The site on this DNA primase from Azospirillum thermophilum poses a mixed chemical problem. A stretch rich in alanine and glycine offers little side chain to grip, while the aspartates, arginines and asparagines in and around it need polar partners if they are buried. The binder is an antibody Fv.

Target sequence: MPSPRPVSFDRVNAAALAALPAILARLFPAGKREGAEFVIGNLNGDPGRSLRVSYRKGCWRDFSADIGGADPVSLVAAKERVSQIEAARLLGRMLGVDHG

Starting design: VH: EVQLQESGPSLVKPSQTLSLTCSVTGDSNPKRAWSWIRKFPGNKLEYMGYIIKGDRTFYHPSLKSRISITRDTSKNQYYLQLNSVTTEDTATYYCASGPGSVWGAGTTVTVSS VL: DIVLTQSPATLSVTPGDSVSLSCRASQSLSNFLHWYQQKSHESPRLLIKYATESVSGIPSRFSGSGSGTDFTLSINSVETEDFGMYFCQQTKAFPYTFGGGTKLEIK

The two are predicted to dock like this:
Amino acid sequence: MPSPRPVSFDRVNAAALAALPAILARLFPAGKREGAEFVIGNLNGDPGRSLRVSYRKGCWRDFSADIGGADPVSLVAAKERVSQIEAARLLGRMLGVDHG
Amino acid sequence: EVQLQESGPSLVKPSQTLSLTCSVTGDSNPKRAWSWIRKFPGNKLEYMGYIIKGDRTFYHPSLKSRISITRDTSKNQYYLQLNSVTTEDTATYYCASGPGSVWGAGTTVTVSS
Amino acid sequence: DIVLTQSPATLSVTPGDSVSLSCRASQSLSNFLHWYQQKSHESPRLLIKYATESVSGIPSRFSGSGSGTDFTLSINSVETEDFGMYFCQQTKAFPYTFGGGTKLEIK
């Protein structure tokens, strides 16, 4: 009967944004920082520069594939191929953020 | 630049599988995401899913149990398979690059007995 | 799913008029909002990307504005070739979704 506590996407995204360099290094070991952006080849984690993530905003875009998203939750959802809710829960566990 | 053309049957019976081919000419960059989008009667658009490098696919959750998007990069062709169709799948089907940067001409598929 | 609400559903104008089409999102999109045109018997074409960015080959009379939840497509001095359907699309998060469309028609 009891449902899980609702996920606060805004809170998880804010926490993820504050720790974004560490999150990206963990998700994409072959990636590198280039100024204000993190770069990696694609969502598979291949080396390259086509997928870019803004450290300040947390938005991301793969310029070769022409896909993207507006926040860290959307990046994790795409990387892990899970729903937005499950991606937020994964980020929450990684960061130690209370979902509820 | 890039051109896309859909092909396949215009009439499919309920419970059958709808199979469509997207042929890509011009700049057919294999790193590009290639997608299927459909337009229902009444002008409702639905982004069905896409495929990227490594045959990694992303499907609209409402279609996940019935949809398959595959490709043959040597032929520059991308394929849609939609299983167990009903009359509610009647639509014009488009292939597109990325989220919709370039669209194919579209092919109208009617699902009817 | 993110819902996009377009208004008005139909907009009747005379060539030469300037018009604005509205797209409102159920949650903030930042600038991950795109505009498409679809004329009768044609496939959609991309007009504006990322809320405000021009697309090569699209007449400059088309422009986009807005961010967050409220977005506008403006057509300065409508031409007869502009009549048709206009759709907004969000790419903030998958599944990507479209608005219901605005029909631009001759008065």
């Amino acid at each position: 009967m009891p449902s899980p506590r609702p996920v606060s996407f805004d809170r998880v995204n804010a926490a993820a944004l504050a720790a974004l360099p560490a999150i990206l290094a963990r998700l994409f070991p072959a990636g590198k920082r280039e100024g204000a952006e993190f770069v990696i080849g694609n969502l598979n984690g291949d080396p390259g520069r086509s997928l870019r993530v803004s450290y300040r905003k947390g938005c991301w875009r793969d310029f070769s594939a022409d896909i993207g998203g507006a926040d860290p939750v959307s990046l994790v959802a795409a990387k892990e191929r899970v729903s937005q809710i499950e991606a937020a829960r994964l980020l929450g566990r990684m960061l130690g953020v209370d979902h509820g | 630049e890039v051109q896309l053309q859909e092909s396949g049957p215009s009439l499919v019976k309920p419970s059958q599988t709808l199979s469509l081919t997207c042929s890509v000419t011009g700049d057919s960059n294999p790193k590009r995401a290639w997608s299927w989008i459909r337009k229902f009667p009444g002008n409702k658009l639905e982004y069905m899913g896409y495929i990227i490098k490594g045959d990694r696919t992303f499907y609209h959750p409402s279609l996940k149990s019935r949809i398959s998007i595959t490709r043959d990069t040597s032929k520059n062709q991308y394929y849609l398979q939609l299983n167990s169709v009903t009359t509610e799948d009647t639509a014009t089907y488009y292939c597109a690059s990325g989220p919709g940067s370039v669209w194919g001409a579209g092919t109208t598929v009617t699902v009817s007995s | 799913d993110i819902v996009l609400t377009q208004s008005p559903a139909t907009l009747s104008v005379t060539p030469g008029d300037s018009v604005s089409l509205s797209c409102r999102a159920s949650q903030s999109l930042s600038n991950f909002l795109h505009w498409y045109q679809q004329k009768s018997h044609e496939s959609p074409r991309l007009l504006i990307k990322y809320a405000t960015e021009s697309v090569s080959g699209i007449p400059s009379r088309f422009s986009g504005s807005g961010s967050g939840t409220d977005f506008t497509l403006s057509i300065n001095s409508v031409e007869t070739e502009d009549f048709g359907m206009y759709f907004c699309q969000q790419t903030k998060a998958f599944p990507y979704t479209f608005g219901g469309g605005t029909k631009l028609e001759i008065k």

All structures here are computed, and each change in binding is a model's assessment of the interface, not a measurement. Binder residues carry H: for the heavy chain or L: for the light chain, and unprefixed residues belong to the target. Numbering runs sequentially along each chain and follows no antibody scheme. The starting design is the initial running best.

Design 1 makes the substitution L:Thr91Asn in CDR-L3, where the threonine grazes the strand residues Gly68 and Gly69. Predicted affinity decreases sharply. The variant cannot be placed reliably on the target, so there are no new contacts to read. Glycines let a partner come very close, and the longer, more polar amide may fit that space poorly.

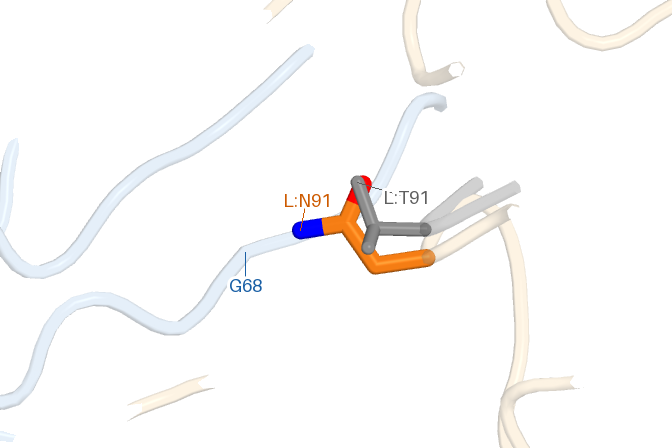
L:Thr91Asn is shown by Gly68, with the old side chain gray, the new one orange and target residues blue. Only one of the repeated predictions is pictured each time, with dashes for its possible hydrogen bonds; the text counts only contacts that most of the models share.

Design 2 combines H:Arg32Gly in CDR-H1 with L:Phe32Leu in CDR-L1. The arginine lightly touches Ser64, Ala65 and Asp66, and the phenylalanine lies against Cys59, Gly69 and Ala70. The pair is predicted to bind far worse, with no dependable docking. Leucine may cover that shallow patch less well than a flat ring, and glycine may loosen CDR-H1, but the effects cannot be separated.

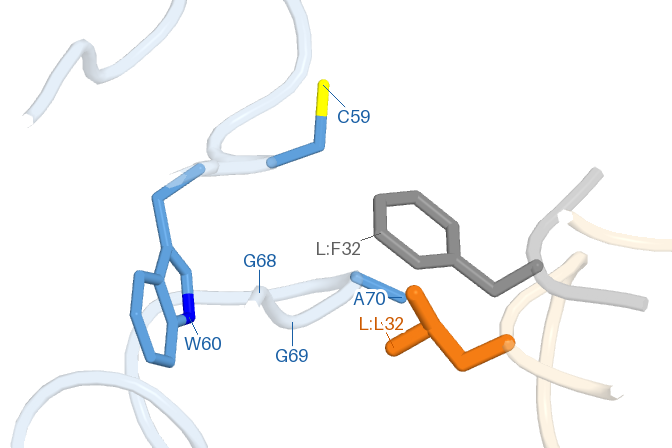
L:Phe32Leu is shown with Cys59, Trp60, Gly68, Gly69 and Ala70.

In design 3, H:Ser101Lys replaces a CDR-H3 serine that hydrogen bonds to Asp66, and L:Ser30Trp replaces a CDR-L1 serine that skims Ala70. This is expected to reduce affinity. The tryptophan rests against Lys57, but H:Lys101 only brushes Asp66 and forms no salt bridge. In CDR-H2, H:Arg56 loses its hydrogen bond to the Ala78 backbone and H:Thr57 loses its backbone bond to Arg81. The added packing apparently does not repay these losses.

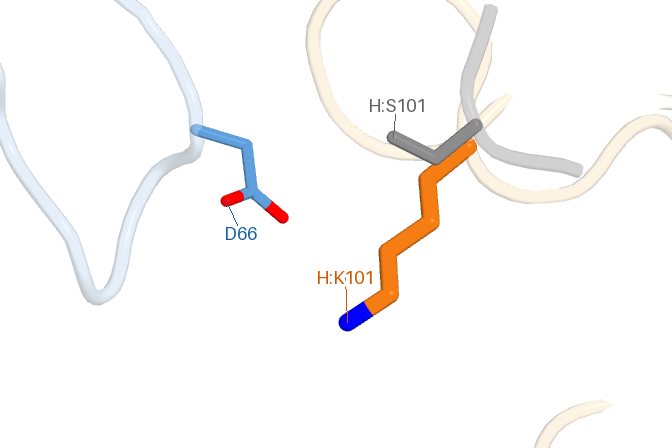
H:Ser101Lys is shown next to Asp66.

Design 4 carries L:Phe32Tyr and L:Tyr50Arg. The phenylalanine covers Cys59, Gly69 and Ala70, while the CDR-L2 tyrosine both leans on Arg61 and hydrogen bonds to it. A large drop in affinity is predicted, and the complex is too uncertain to inspect. An arginine facing Arg61 would plausibly be repelled, and the hydroxyl added at L:32 may lack room or a partner.

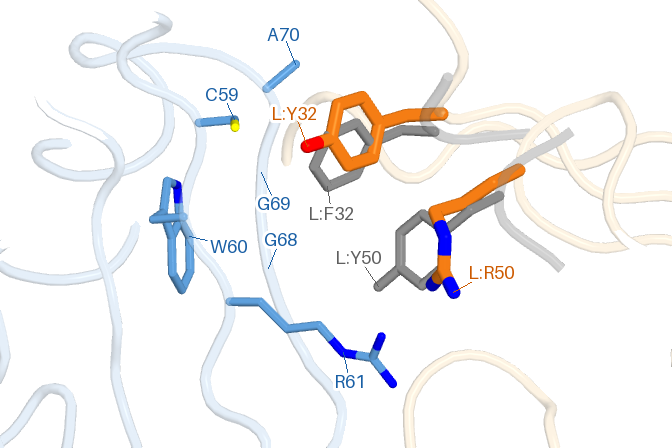
L:Phe32Tyr and L:Tyr50Arg are shown with Cys59, Trp60, Arg61, Gly68, Gly69 and Ala70.

Design 5 pairs H:Ile52Lys with L:Tyr96Leu. The CDR-H2 isoleucine has marginal contact with Leu43 and Ile67, and the CDR-L3 tyrosine hydrogen bonds to the Gly68 backbone. Together they are predicted to diminish binding greatly, and no trustworthy arrangement emerges. Leucine cannot make the tyrosine's hydrogen bond, and lysine would bring a charge beside hydrophobic side chains; either could be responsible.

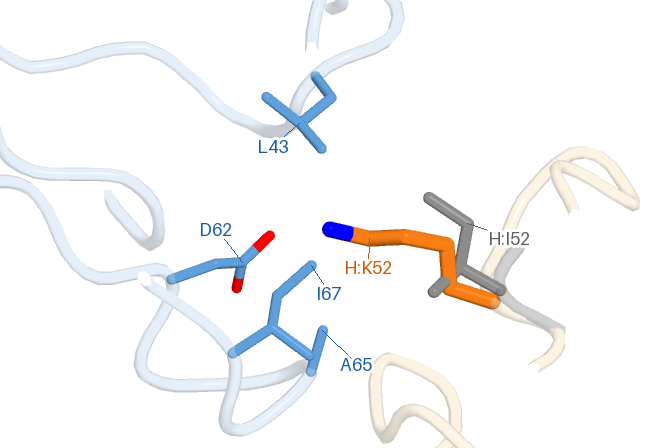
H:Ile52Lys is overlaid on the earlier design's pose, with Leu43, Asp62, Ala65 and Ile67.

Design 6 changes only H:Gly98Thr, at a CDR-H3 glycine that just reaches Ala65 and Asp66. Predicted affinity decreases steeply, and the binder's placement becomes uncertain. The glycine probably matters because it has no side chain, which allows a close approach or a loop conformation that a branched residue cannot match.

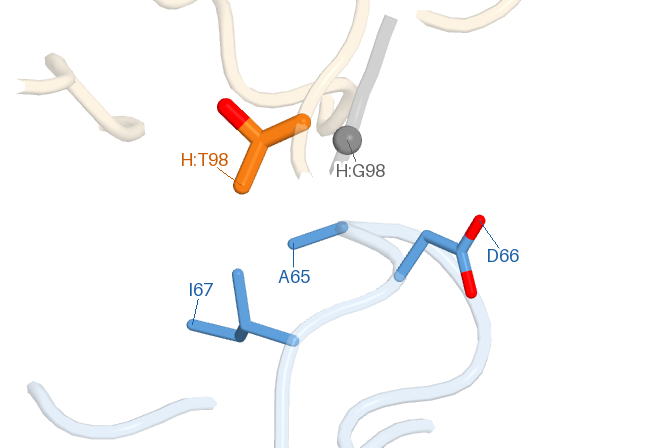
H:Gly98Thr is shown beside Ala65, Asp66 and Ile67.

Design 7 brings together H:Ser101Gly, at the serine bonded to Asp66, and L:Phe94Leu, at a CDR-L3 residue that grazes Gln84. It is predicted to bind worse. The glycine keeps no consistent contact with the target, the leucine only skims Ala78 and Gln84, and H:Phe58 comes away from Ala78. As in design 3, losing the serine hydroxyl accompanies a decline, which suggests it is useful, though neither design isolates it.

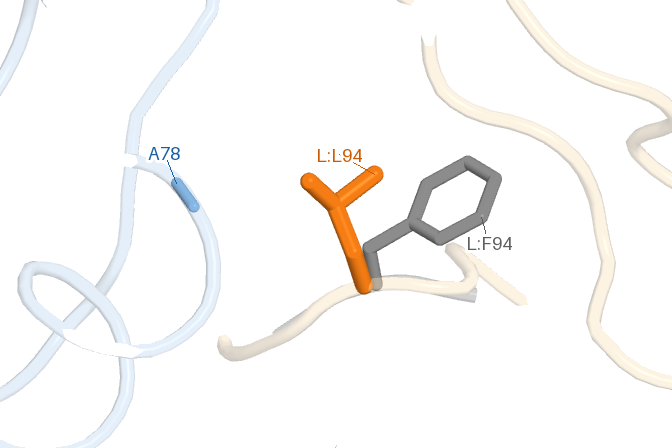
L:Phe94Leu is shown near Ala78.

Design 8 tests L:Phe32Val alone, replacing the ring that lies over Cys59, Gly69 and Ala70. The substitution is expected to reduce affinity severely, and the model finds no convincing complex. Here the loss belongs to this position. Valine is hydrophobic but probably too short to span the patch, and the leucine and tyrosine results are consistent with a need for phenylalanine's particular shape.

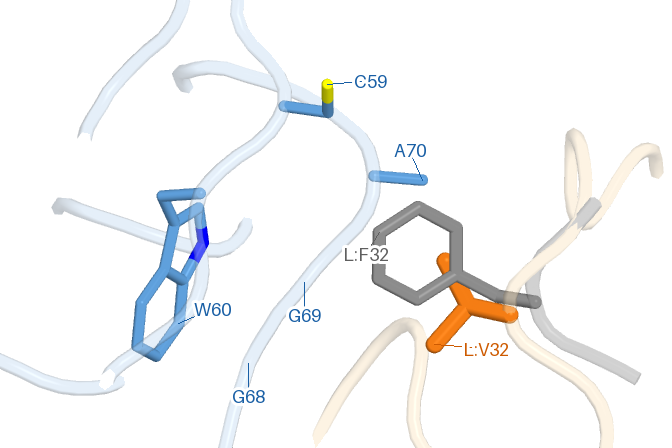
L:Phe32Val is shown with Cys59, Trp60, Gly68, Gly69 and Ala70.

Design 9 introduces H:Asn29Arg, where the CDR-H1 asparagine brushes Ser64, and H:Pro99Leu, where the CDR-H3 proline sits against Asp66. Predicted binding is much weaker, with no settled position on the target. Leucine's side chain offers nothing to a carboxylate, but the arginine could equally be the cause.

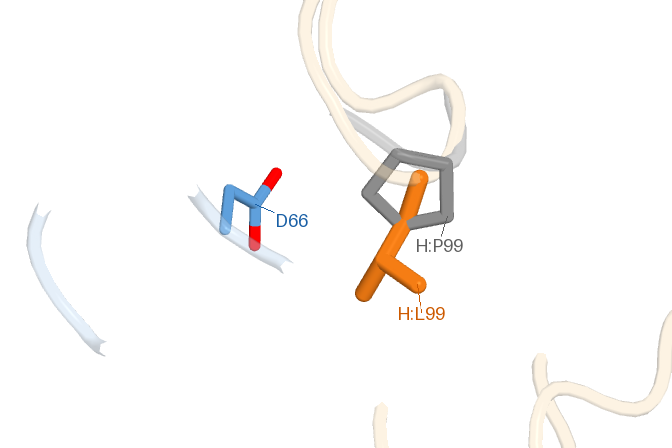
H:Pro99Leu is shown next to Asp66.

Design 10 alters neighbors in CDR-H2 with H:Ile52Thr and H:Lys53Asp. The isoleucine lightly touches Leu43 and Ile67, and the lysine hydrogen bonds through its backbone to Asn44. Predicted affinity increases, and this becomes the running best with both substitutions carried forward. H:Asp53 now hydrogen bonds to Asn42, and H:Thr52 grazes Ala65. H:Phe58 gains contact with Ala77, while H:Arg56 stops resting against Arg81. A short acceptor may suit the asparagine-bearing loop better than lysine does, although the smaller residue at H:52 could also help the CDR settle.

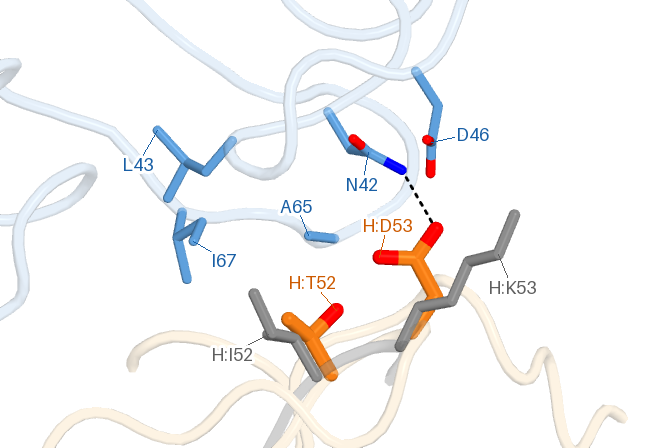
H:Lys53Asp and H:Ile52Thr are shown with Asn42, Leu43, Asp46, Ala65 and Ile67.

Design 11 adds H:Thr57Trp and H:Pro99Ser. In the running best, the threonine makes only slight contact with Arg81, and the proline lies against Asp66. The combination is predicted to boost binding, and both substitutions enter the new running best. The tryptophan lies against Arg81, H:Ser99 forms a main-chain hydrogen bond with the Asp66 backbone, and H:Arg32 gains a bond to the Ser64 backbone. Each substitution has a plausible role: an indole is a good surface for arginine, and replacing proline frees a backbone NH.

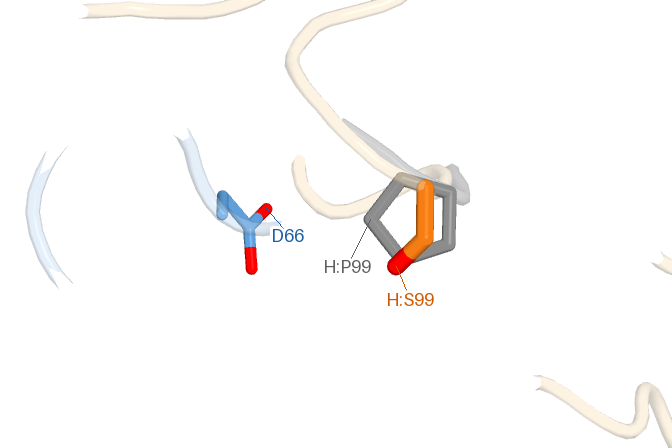
H:Pro99Ser is shown next to Asp66.

Design 12 makes L:Thr91Arg and L:Tyr96Lys in CDR-L3. The threonine skims Gly68, Gly69 and Ala70, and the tyrosine bonds to the Gly68 backbone. Affinity is predicted to fall a long way. The lysine keeps the Gly68 bond, while the arginine merely brushes Gly69. Elsewhere the interface rearranges: H:Asn29 bonds to the Ser64 backbone, H:Ser99 adds a bond to Asp66, and H:Arg56 meets Lys79. Lost are the hydrogen bonds from H:Arg32 to Ser64, H:Ser101 to Asp66 and L:Phe94 to Gln84. Long cations probably sit badly against the uncharged glycine stretch, even with the local bond preserved.

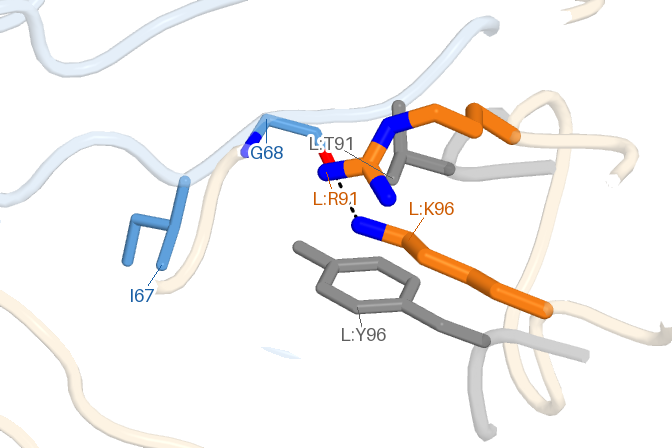
L:Thr91Arg and L:Tyr96Lys are shown with Ile67 and Gly68.

Design 13 combines H:Asp53Thr with L:Phe32Tyr. The aspartate bonds to Asn42, and the phenylalanine now contacts Arg61 as well as Cys59, Gly69 and Ala70. The variant is predicted to bind far worse and has no reliable bound structure. Both designs with tyrosine at L:32 fare badly, which casts suspicion on the hydroxyl, but each carries another substitution, and here the Asn42 bond may also be lost.

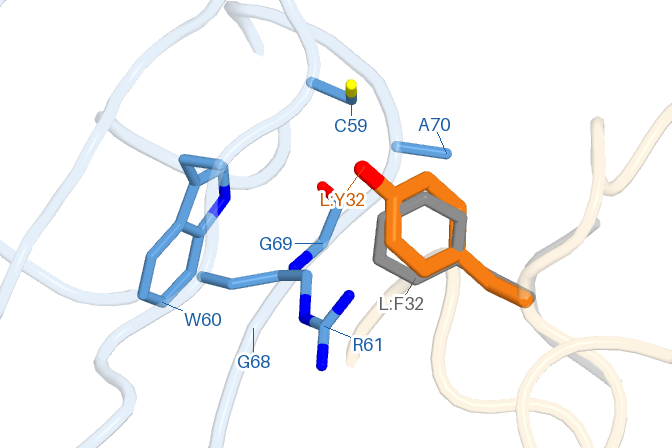
L:Phe32Tyr is overlaid on the earlier design's pose, with Cys59, Trp60, Arg61, Gly68, Gly69 and Ala70.

Design 14 carries H:Arg32Tyr and L:Tyr50Ala. The arginine hydrogen bonds to the Ser64 backbone, and the tyrosine lies along Arg61 and bonds to it. These are expected to reduce affinity greatly, and the docking is again unresolved. Alanine can supply neither the ring nor the hydroxyl that meets Arg61, and a rigid tyrosine may not reproduce the arginine's reach to Ser64.

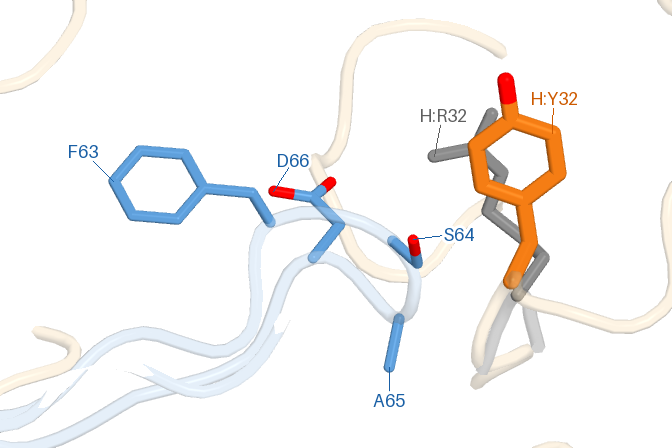
H:Arg32Tyr is overlaid on the earlier design's pose, with Phe63, Ser64, Ala65 and Asp66.

In design 15, H:Trp57Tyr replaces the indole against Arg81, and H:Ser99Arg replaces the serine whose backbone bonds to that of Asp66. Predicted affinity is essentially unchanged, so the running best stands. The tyrosine stays against Arg81 and adds a hydrogen bond. The arginine keeps the backbone bond, presses against Asp66 and forms a salt bridge with it. The contacts do not explain why nothing is gained; the substitutions may offset each other.

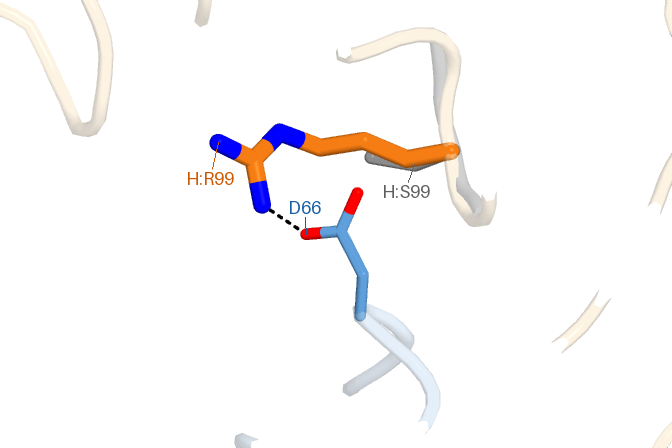
H:Ser99Arg is shown next to Asp66.

Design 16 makes H:Ser99Lys alone, again at the serine paired with the Asp66 backbone. It is expected to enhance affinity, and it becomes the running best. The lysine retains the backbone pairing and adds further hydrogen bonding and a salt bridge to Asp66. The gain belongs to this substitution and probably reflects charge complementarity. Since the arginine in design 15 came with a change at H:57, lysine is not established as the better cation.

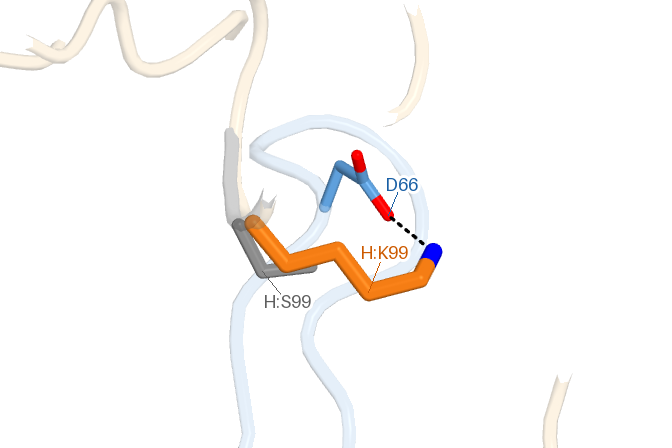
H:Ser99Lys is shown next to Asp66.

Design 17 pairs H:Gly98Arg with L:Thr91Gly. The glycine lightly touches Ala65, Asp66 and Ile67, and the threonine grazes Gly68, Gly69 and Ala70. The pair is predicted to diminish binding drastically, leaving no credible complex. Arginine probably lacks room at H:98, as threonine seems to, and glycine at L:91 may remove support for CDR-L3.

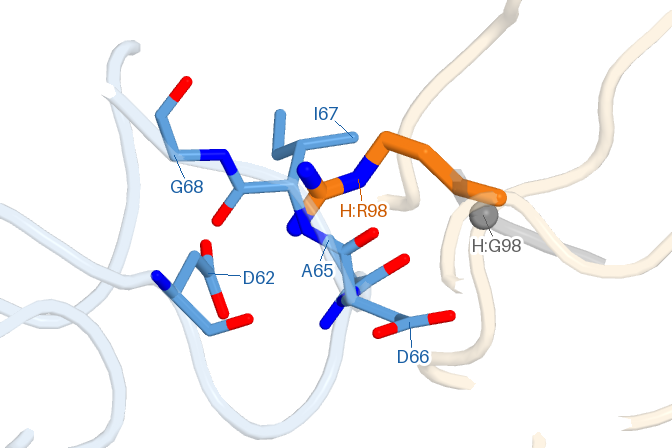
H:Gly98Arg is overlaid on the earlier design's pose, with Asp62, Ala65, Asp66, Ile67 and Gly68.

The overall best is design 16, which differs from the start by H:Ile52Thr, H:Lys53Asp, H:Thr57Trp and H:Pro99Lys. It is predicted to bind far better than the starting design, and its interface is modelled with confidence.

Final sequence: VH: EVQLQESGPSLVKPSQTLSLTCSVTGDSNPKRAWSWIRKFPGNKLEYMGYITDGDRWFYHPSLKSRISITRDTSKNQYYLQLNSVTTEDTATYYCASGKGSVWGAGTTVTVSS VL: DIVLTQSPATLSVTPGDSVSLSCRASQSLSNFLHWYQQKSHESPRLLIKYATESVSGIPSRFSGSGSGTDFTLSINSVETEDFGMYFCQQTKAFPYTFGGGTKLEIK

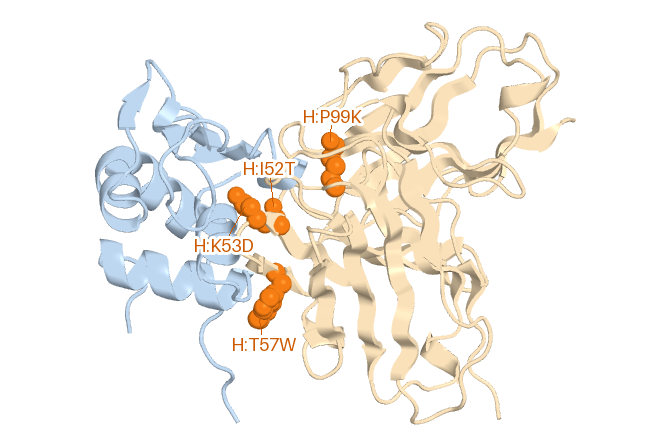
The whole final complex is shown with the target pale blue, the binder pale orange and the side chains that differ from the start as orange spheres.

The predictions favor a binder that follows the target's backbone from Ser64 to Ala70, with hydrogen bonds from H:Arg32, H:Ala33, H:Lys99, L:Tyr96 and L:Lys92. They favor lysine at H:99 and a small hydroxyl at H:101 for Asp66, and the best design keeps L:Lys92 paired with Asp71. Aromatic rings cover the flanks: L:Phe32 over Cys59, Gly69 and Ala70, L:Tyr50 along Arg61, H:Tyr50 against Ile67, and H:Trp57 and H:Phe58 at Arg81. By the Asn42 loop, threonine at H:52 and aspartate at H:53 are favored as a pair, with H:Arg56 bonding to Asn44 and the Ala78 and Lys79 backbone.

The clearest things to avoid, each supported by a single substitution, are giving up glycine at H:98, threonine at L:91 or phenylalanine at L:32. Paired substitutions also argue against replacing the tyrosines at L:50 and L:96 or the serine at H:101, and against long cations facing Gly68 and Gly69. In these predictions, positive charge helps where it can reach Asp66, and a residue that hardly contacts the target may still be difficult to replace.